Minibinder design against a Thermotogae dinitrogenase iron-molybdenum cofactor biosynthesis domain

A phenylalanine carried on a loop, with an aspartate nearby, marks this site on a dinitrogenase iron-molybdenum cofactor biosynthesis domain-containing protein from Thermotogae. The binder was a helical miniprotein of 87 residues. All structures and binding outcomes here were predicted by computer, not measured.

Target sequence: MKIAVPVKEKSMNSIPDDRFARAKYFLIYDPETGNEEYIEPDNSVAHGAGPMAVNMLTKKGVDALIAFHLGGNAIQAIEAAGIAFYEAFVGTAKENIDAVLRKRK

Starting binder: SLTKKERFRIVATEAYKLLRGYKSPDFEKFREEFIEEIRKYISGEMVEKVEKEVLKKREEILANGGNISAVDAAKKVYDFMLKLEKQ

Predicted starting complex, target first:
Amino acid sequence: MKIAVPVKEKSMNSIPDDRFARAKYFLIYDPETGNEEYIEPDNSVAHGAGPMAVNMLTKKGVDALIAFHLGGNAIQAIEAAGIAFYEAFVGTAKENIDAVLRKRK
Amino acid sequence: SLTKKERFRIVATEAYKLLRGYKSPDFEKFREEFIEEIRKYISGEMVEKVEKEVLKKREEILANGGNISAVDAAKKVYDFMLKLEKQ
């Protein structure tokens, strides 16, 4: 199960970015391997950034997204992609990921 | 049961939700809801200090035109609570 988190820095200790489609990076974490991958969403588009970001996550095989907030177009795209959404809390990306992994046990 | 740090993270997350709406015409209503919610997790004395700090962060965000993010401001509220516990 791969988990995506929008982050401001390439680190598990980063606070999740409160922007989704306009985030600086997406952390993609695989708990099975411990792999951390960081990708940059395309922030140059005027429209459709949310669905575009969701397409990027789908291509990476993401199963869950942790974010503070999603706009309506992003919500629709996440639901269509079958990606589970979890609301972030103020803490590190690692703390947020660990909380989600505990919930899914 | 919840640890101190867990309670502070909950309070900071509620502060983030309030600060996200810093320009809302309904801010005062949301501030009241914030206070009611955080009373569940921290002492009344700390509630008063946290409210003052959150309102200070709101004014900083207003003054900086969005160069300060709500999540960054909320993280500083979390740090503020940790500092109060050391005193």

In the starting model, the binder's Y16 and V71 lay against that pair, target F68 and D18. Along binder helix 1, R9 and T13 rested on target F89 and A12 on V90, while R9 and K17 formed salt bridges with E95 and E87, respectively. The binder's S69 and D72 engaged target K8, and its K75 lay against I15. Mutations below are all in the binder, and each trial was made from, and compared with, the running best.

Trial 1. A74P replaced an alanine in helix 4 that only grazed target V90. Computed binding went down sharply, and the model could not place the binder with confidence. Proline restricts the backbone and may have altered how the helix met the target, but so faint an original contact explains little.

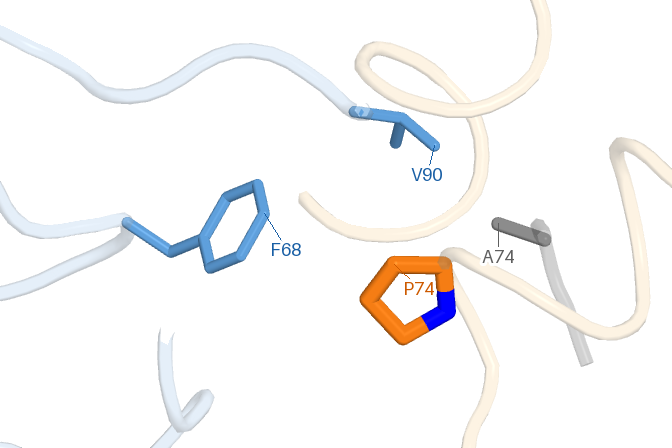
A74P near target F68 and V90, with the old side chain gray, the new one orange and target residues blue, as in all close-ups. These views use one predicted model apiece and draw its polar contacts as dashes; a bond that most other predictions lack is treated as absent in the text.

Trial 2. Y16I/D72L changed the helix 1 tyrosine lying against target D18 and F68, and the loop aspartate paired with target K8. The variant was predicted to weaken binding greatly. No reliable pose emerged. It gave up both an aromatic ring and a salt bridge, and either loss could have been responsible.

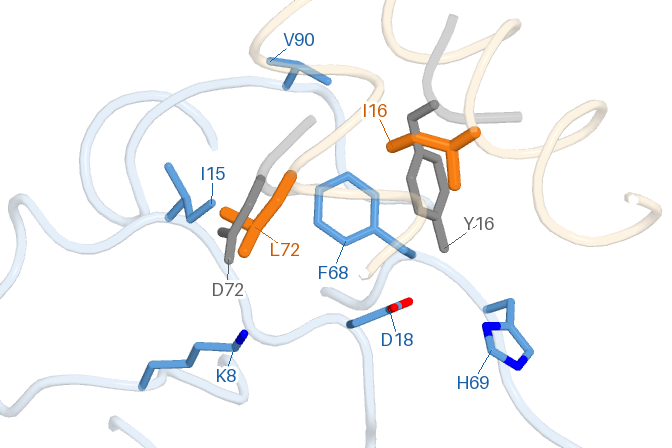
Y16I/D72L with target K8, D18, F68 and V90.

Trial 3. V71F/D72W put large aromatics into the loop before helix 4, where valine had touched target D18 and F68 and aspartate had bridged to K8. This pair badly underperformed in silico, leaving the binder's position uncertain. The rings may have crowded the loop, and tryptophan cannot balance a lysine's charge.

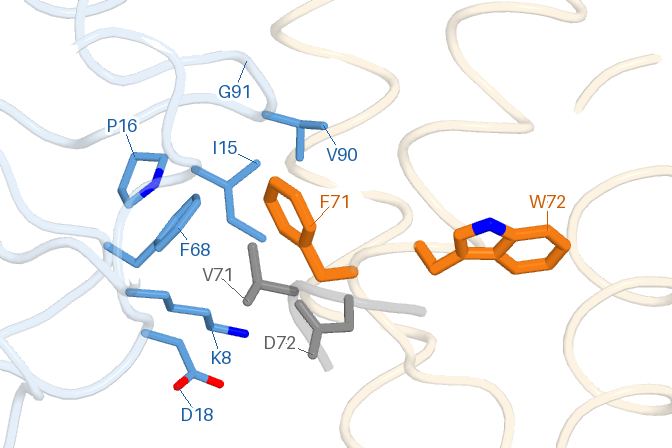
V71F/D72W with target K8, D18 and F68.

Trial 4. T13I/R20K altered helix 1, where T13 rested on target F89 and hydrogen-bonded to the V90 backbone, and R20 brushed H69. The mutations were expected to hurt considerably. The model found no dependable arrangement. Isoleucine lacks threonine's hydroxyl, so a lost hydrogen bond is a plausible cause, though T13I was not tested alone.

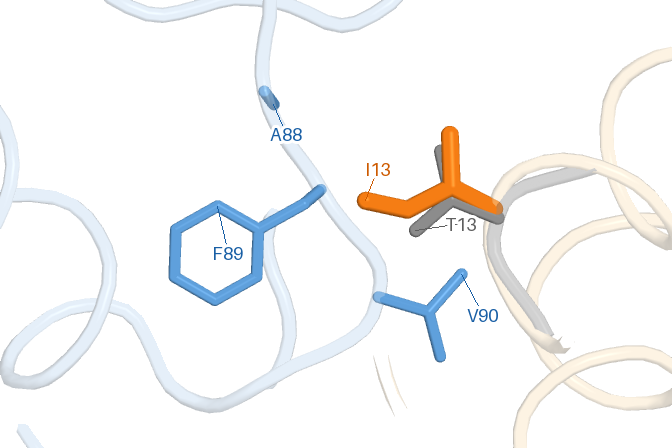
T13I laid onto the earlier pose, with target A88, F89 and V90.

Trial 5. L55E/L82E exchanged leucines in helices 3 and 4 for glutamates; neither leucine had a lasting contact with the target. The pair was predicted to strengthen binding and became the running best. The glutamates also stayed clear of the target, so contacts do not explain the gain. A more polar surface or a shift in overall charge may have contributed.

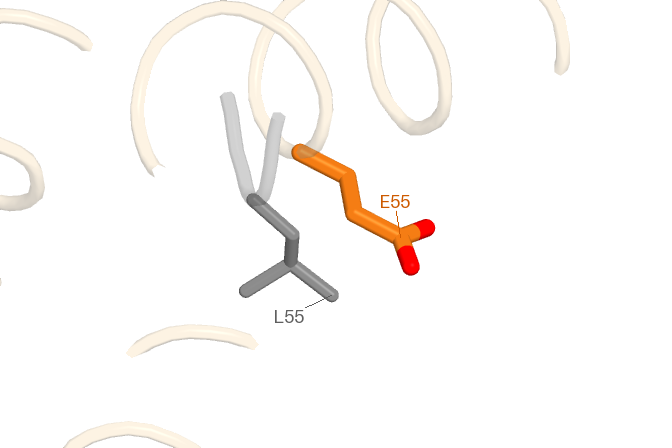
L55E, with no target residue close enough to draw.

Trial 6. A74P was made on the glutamate-bearing design, in which A74 still only skimmed target V90. Computed binding fell steeply, with no trustworthy pose. As in trial 1, proline by itself was not accommodated, and the new glutamates did not change that.

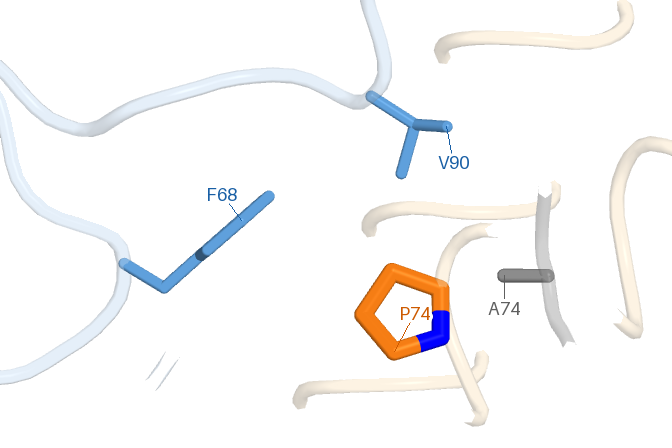
A74P with target F68 and V90.

Trial 7. Y16F/V71E changed two residues that both lay against target D18 and F68. Together they were predicted to impair binding severely, and the complex could not be modelled with confidence. Glutamate would bring a negative charge close to D18, while phenylalanine lacks the tyrosine hydroxyl that could suit this partly polar patch. The two effects could not be separated.

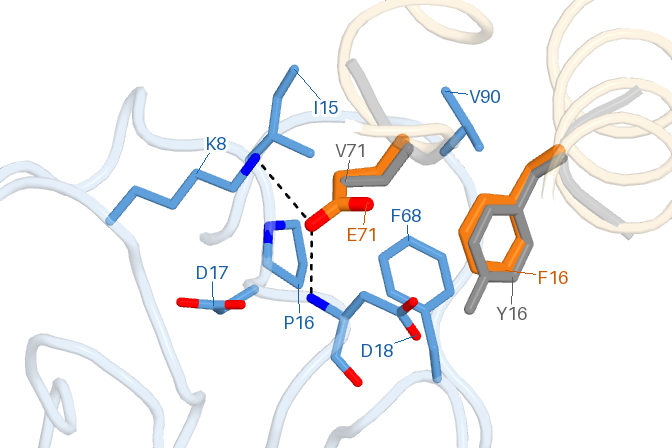
Y16F/V71E with target D18, F68 and V90.

Trial 8. A12M/K75M introduced methionines at an alanine touching target V90 and a lysine lying along I15 and V90. In silico, the variant underperformed by a wide margin. Its placement was unresolved. Methionine may have been too large for the space at position 12, although the loss of the lysine could also have mattered.

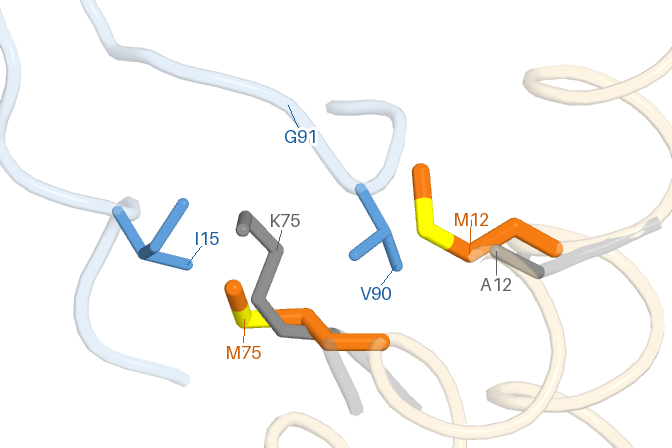
A12M/K75M with target I15, V90 and G91.

Trial 9. R20K/A74P shortened the arginine, which by then rested against target H69, and put proline in place of the alanine grazing V90. The combination was predicted to improve binding and was carried forward. The pose shifted: K20 only brushed H69, while P74 settled against D18 and F68, which binder V71 left. Binder Y78 gained contacts with I15 and V90, D72 added close contact with K8, and R9 lost some with E95. Proline's compact ring plausibly suited the face of F68. Since A74P alone had fared poorly on the same design, its benefit appeared to depend on R20K, perhaps because lysine let the binder reseat.

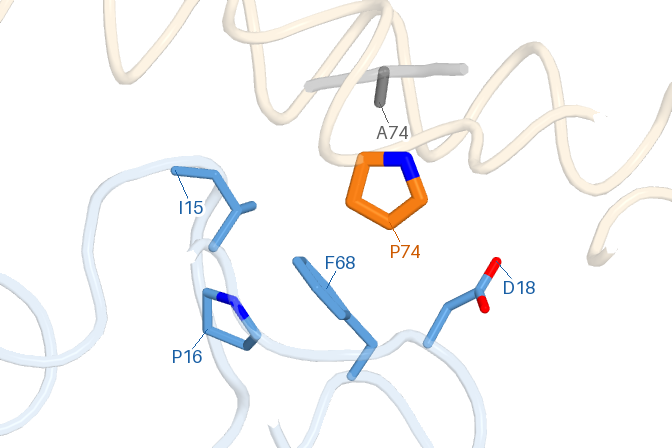
A74P, with the old binder laid onto the new pose, beside target I15, P16, D18 and F68.

Trial 10. A12G/D72E removed the methyl group touching target V90 and lengthened the acid that lay against K8 and formed a salt bridge with it. Computed binding dropped far below the running best, and no convincing pose remained. Glycine can loosen a helix and leave a gap, while glutamate keeps the charge but may put it in the wrong place.

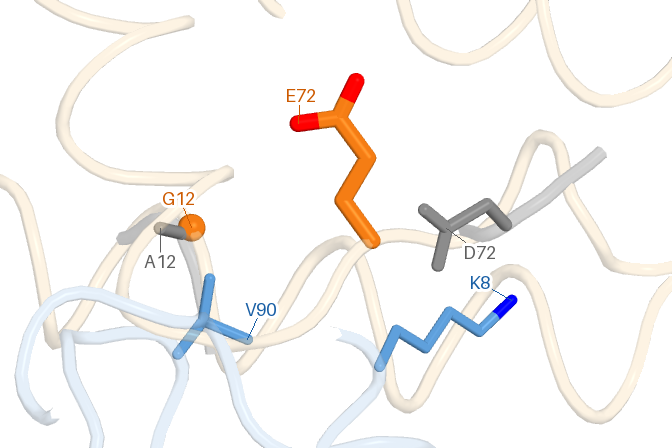
A12G/D72E laid onto the earlier pose, with target K8 and V90.

Trial 11. I68V/P74L trimmed a loop isoleucine at the fringe of target D18 and replaced the proline seated on D18 and F68. A large weakening of binding was predicted. The model did not settle on a complex. Leucine is bulkier and less rigid than proline and may have fitted the shifted pose poorly, though I68V could share the blame.

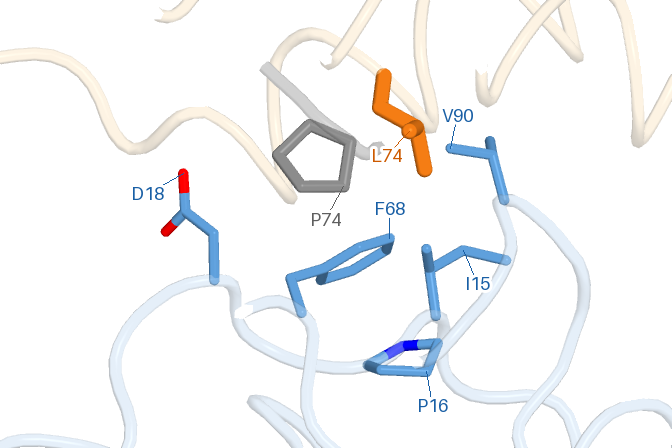
P74L laid onto the earlier pose, with target D18, F68 and V90.

Trial 12. K5H/A12V changed a helix 1 lysine in marginal contact with target E95 and the alanine against V90. These mutations were expected to hurt substantially, and they yielded no credible pose. With methionine, glycine and valine all appearing in poor variants, position 12 may have had room for just a methyl group, but each came with a second mutation.

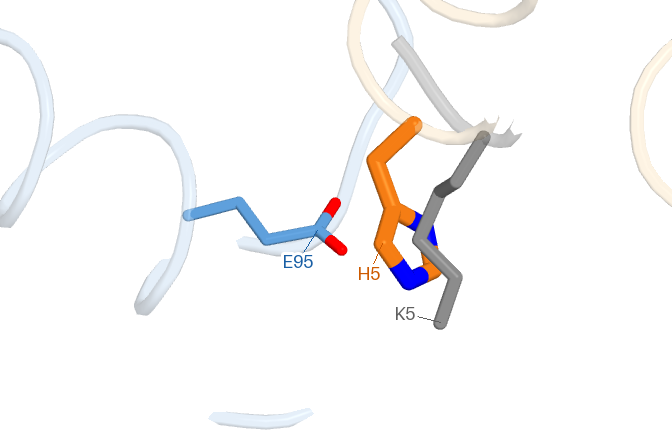
K5H laid onto the earlier pose, with target E95.

Trial 13. K57M replaced a helix 3 lysine that made no consistent contact with the target. The mutation was predicted to impair binding heavily, leaving the docking in doubt. Interface contacts offer no explanation. The lysine may have supported the binder's own fold, or the prediction may simply have been sensitive to small changes.

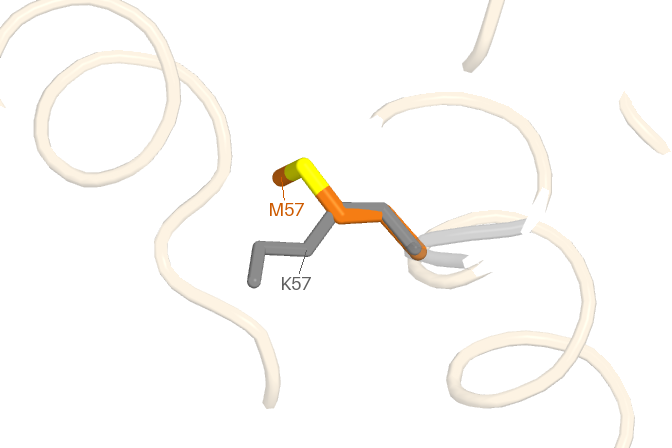
K57M laid onto the earlier pose, with no target residue close enough to draw.

Trial 14. Y16V/D72Q shrank the tyrosine, which now spanned target D18, F68 and V90, and neutralized the aspartate paired with K8. Computed binding went down a long way. No pose could be trusted. Valine probably could not cover the same surface, and glutamine can hydrogen-bond to lysine but cannot form a salt bridge.

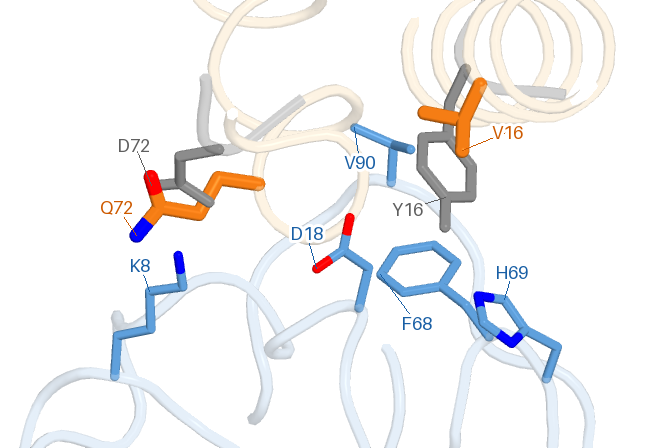
Y16V/D72Q laid onto the earlier pose, with target K8, D18, F68 and V90.

Trial 15. Y16S/I68N put small polar residues in place of the tyrosine on target D18, F68 and V90 and the isoleucine just reaching D18. The design strongly underperformed in silico and had no well-defined position. Serine keeps a hydroxyl but has neither the reach nor the ring of tyrosine, which may explain the drop; the asparagine's part is unknown.

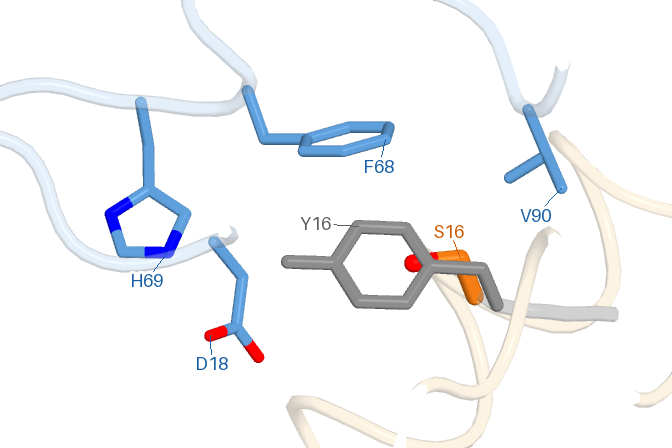
Y16S laid onto the earlier pose, with target D18, F68 and V90.

Trial 16. K20F/D72N swapped the lysine lightly touching target H69 for an aromatic, and the aspartate at K8 for its amide. Binding was predicted to weaken drastically, with the binder's placement unclear. Asparagine retains aspartate's size but not its charge, so the salt bridge may have mattered. Phenylalanine might equally have disturbed the fit beside H69.

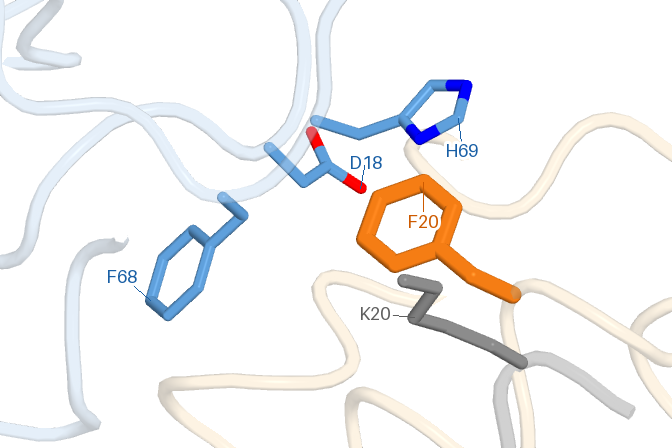
K20F with target D18, F68 and H69.

Trial 17. Y16F/D72I took the hydroxyl off the tyrosine contacting target D18, F68 and V90, and made the K8 partner hydrophobic. The pair was expected to hurt a great deal. The model gave no firm pose. Keeping the ring was not enough in this combination, possibly because both mutations removed polar groups near charged target residues.

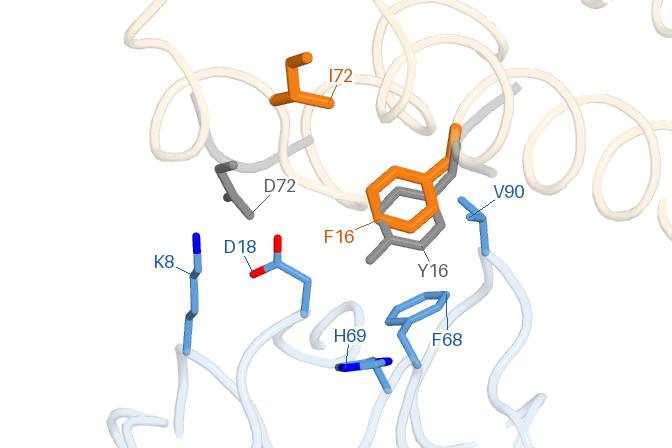
Y16F/D72I with target K8, D18, F68 and V90.

Trial 18. Y78M replaced the helix 4 tyrosine that stretched across target I15, V90, G91 and T92. Computed binding declined sharply, and the pose became unreliable. As a lone mutation, this implicated Y78 directly. A flexible methionine probably could not match a broad, flat ring over this stretch of loop.

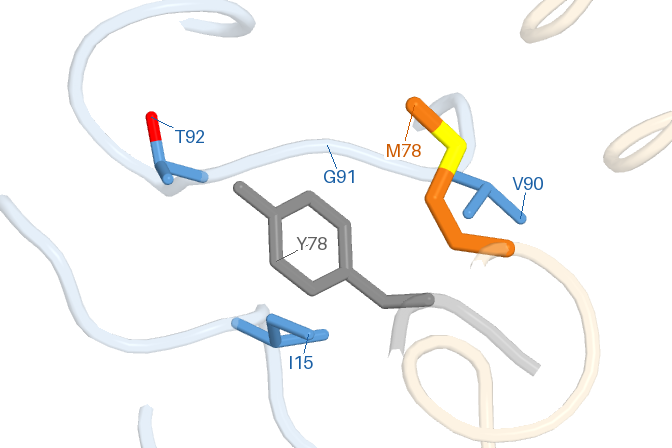
Y78M with target I15, V90, G91 and T92.

Trial 19. I35L exchanged isoleucine for its isomer in helix 2, at a position with no stable target contact. It outperformed the running best in silico and was kept. L35 did not engage the target either, so contacts do not account for the gain. Leucine favors helices more than isoleucine does and may have steadied the fold.

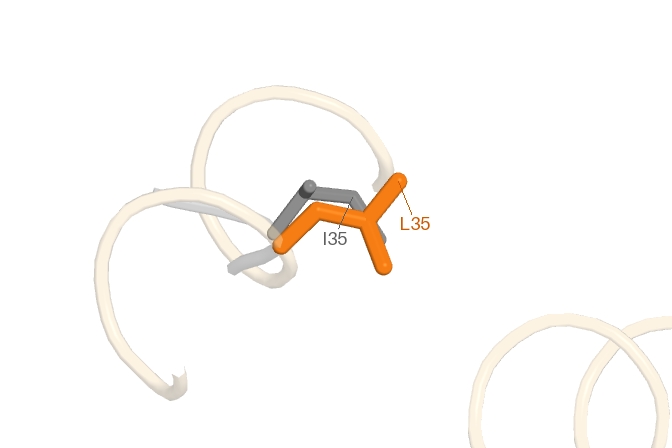
I35L, with no target residue close enough to draw.

The best design overall came from trial 19 and carried R20K/I35L/L55E/A74P/L82E. Its predicted binding was far better than that of the start, and its interface was modelled with confidence.

Final binder: SLTKKERFRIVATEAYKLLKGYKSPDFEKFREEFLEEIRKYISGEMVEKVEKEVEKKREEILANGGNISAVDAPKKVYDFMEKLEKQ

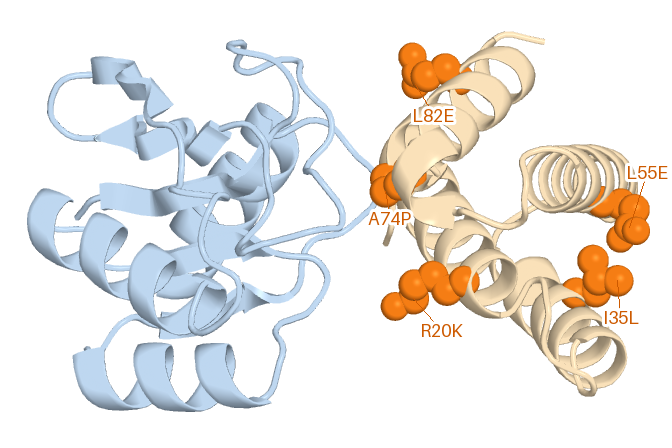
The whole final complex, with the target pale blue, the binder pale orange and side chains that differ from the start as orange spheres.

The predictions favored a binder that covers target F68, D18, I15 and the loop from F89 to T92. Tyrosine suited binder position 16, across D18, F68 and V90, and position 78, over I15 and V90 to T92, with K75 also against I15. Proline at 74 fitted against D18 and F68, but was favored only with lysine at 20. Helix 1 supplied a small alanine at 12 against V90, and a threonine at 13 to touch F89 and hydrogen-bond to the V90 backbone. Positive side chains at 9 and 17 paired with target E95 and E87. Aspartate at 72 stayed against K8, although its salt bridge was not evident in the final model.

The predictions disfavored methionine at 78 or 57 and every variant that altered 12, 13, 16, 71, 72 or 75, though evidence for those six came only from paired mutations. Away from the interface, they favored leucine at 35 and glutamates together at 55 and 82.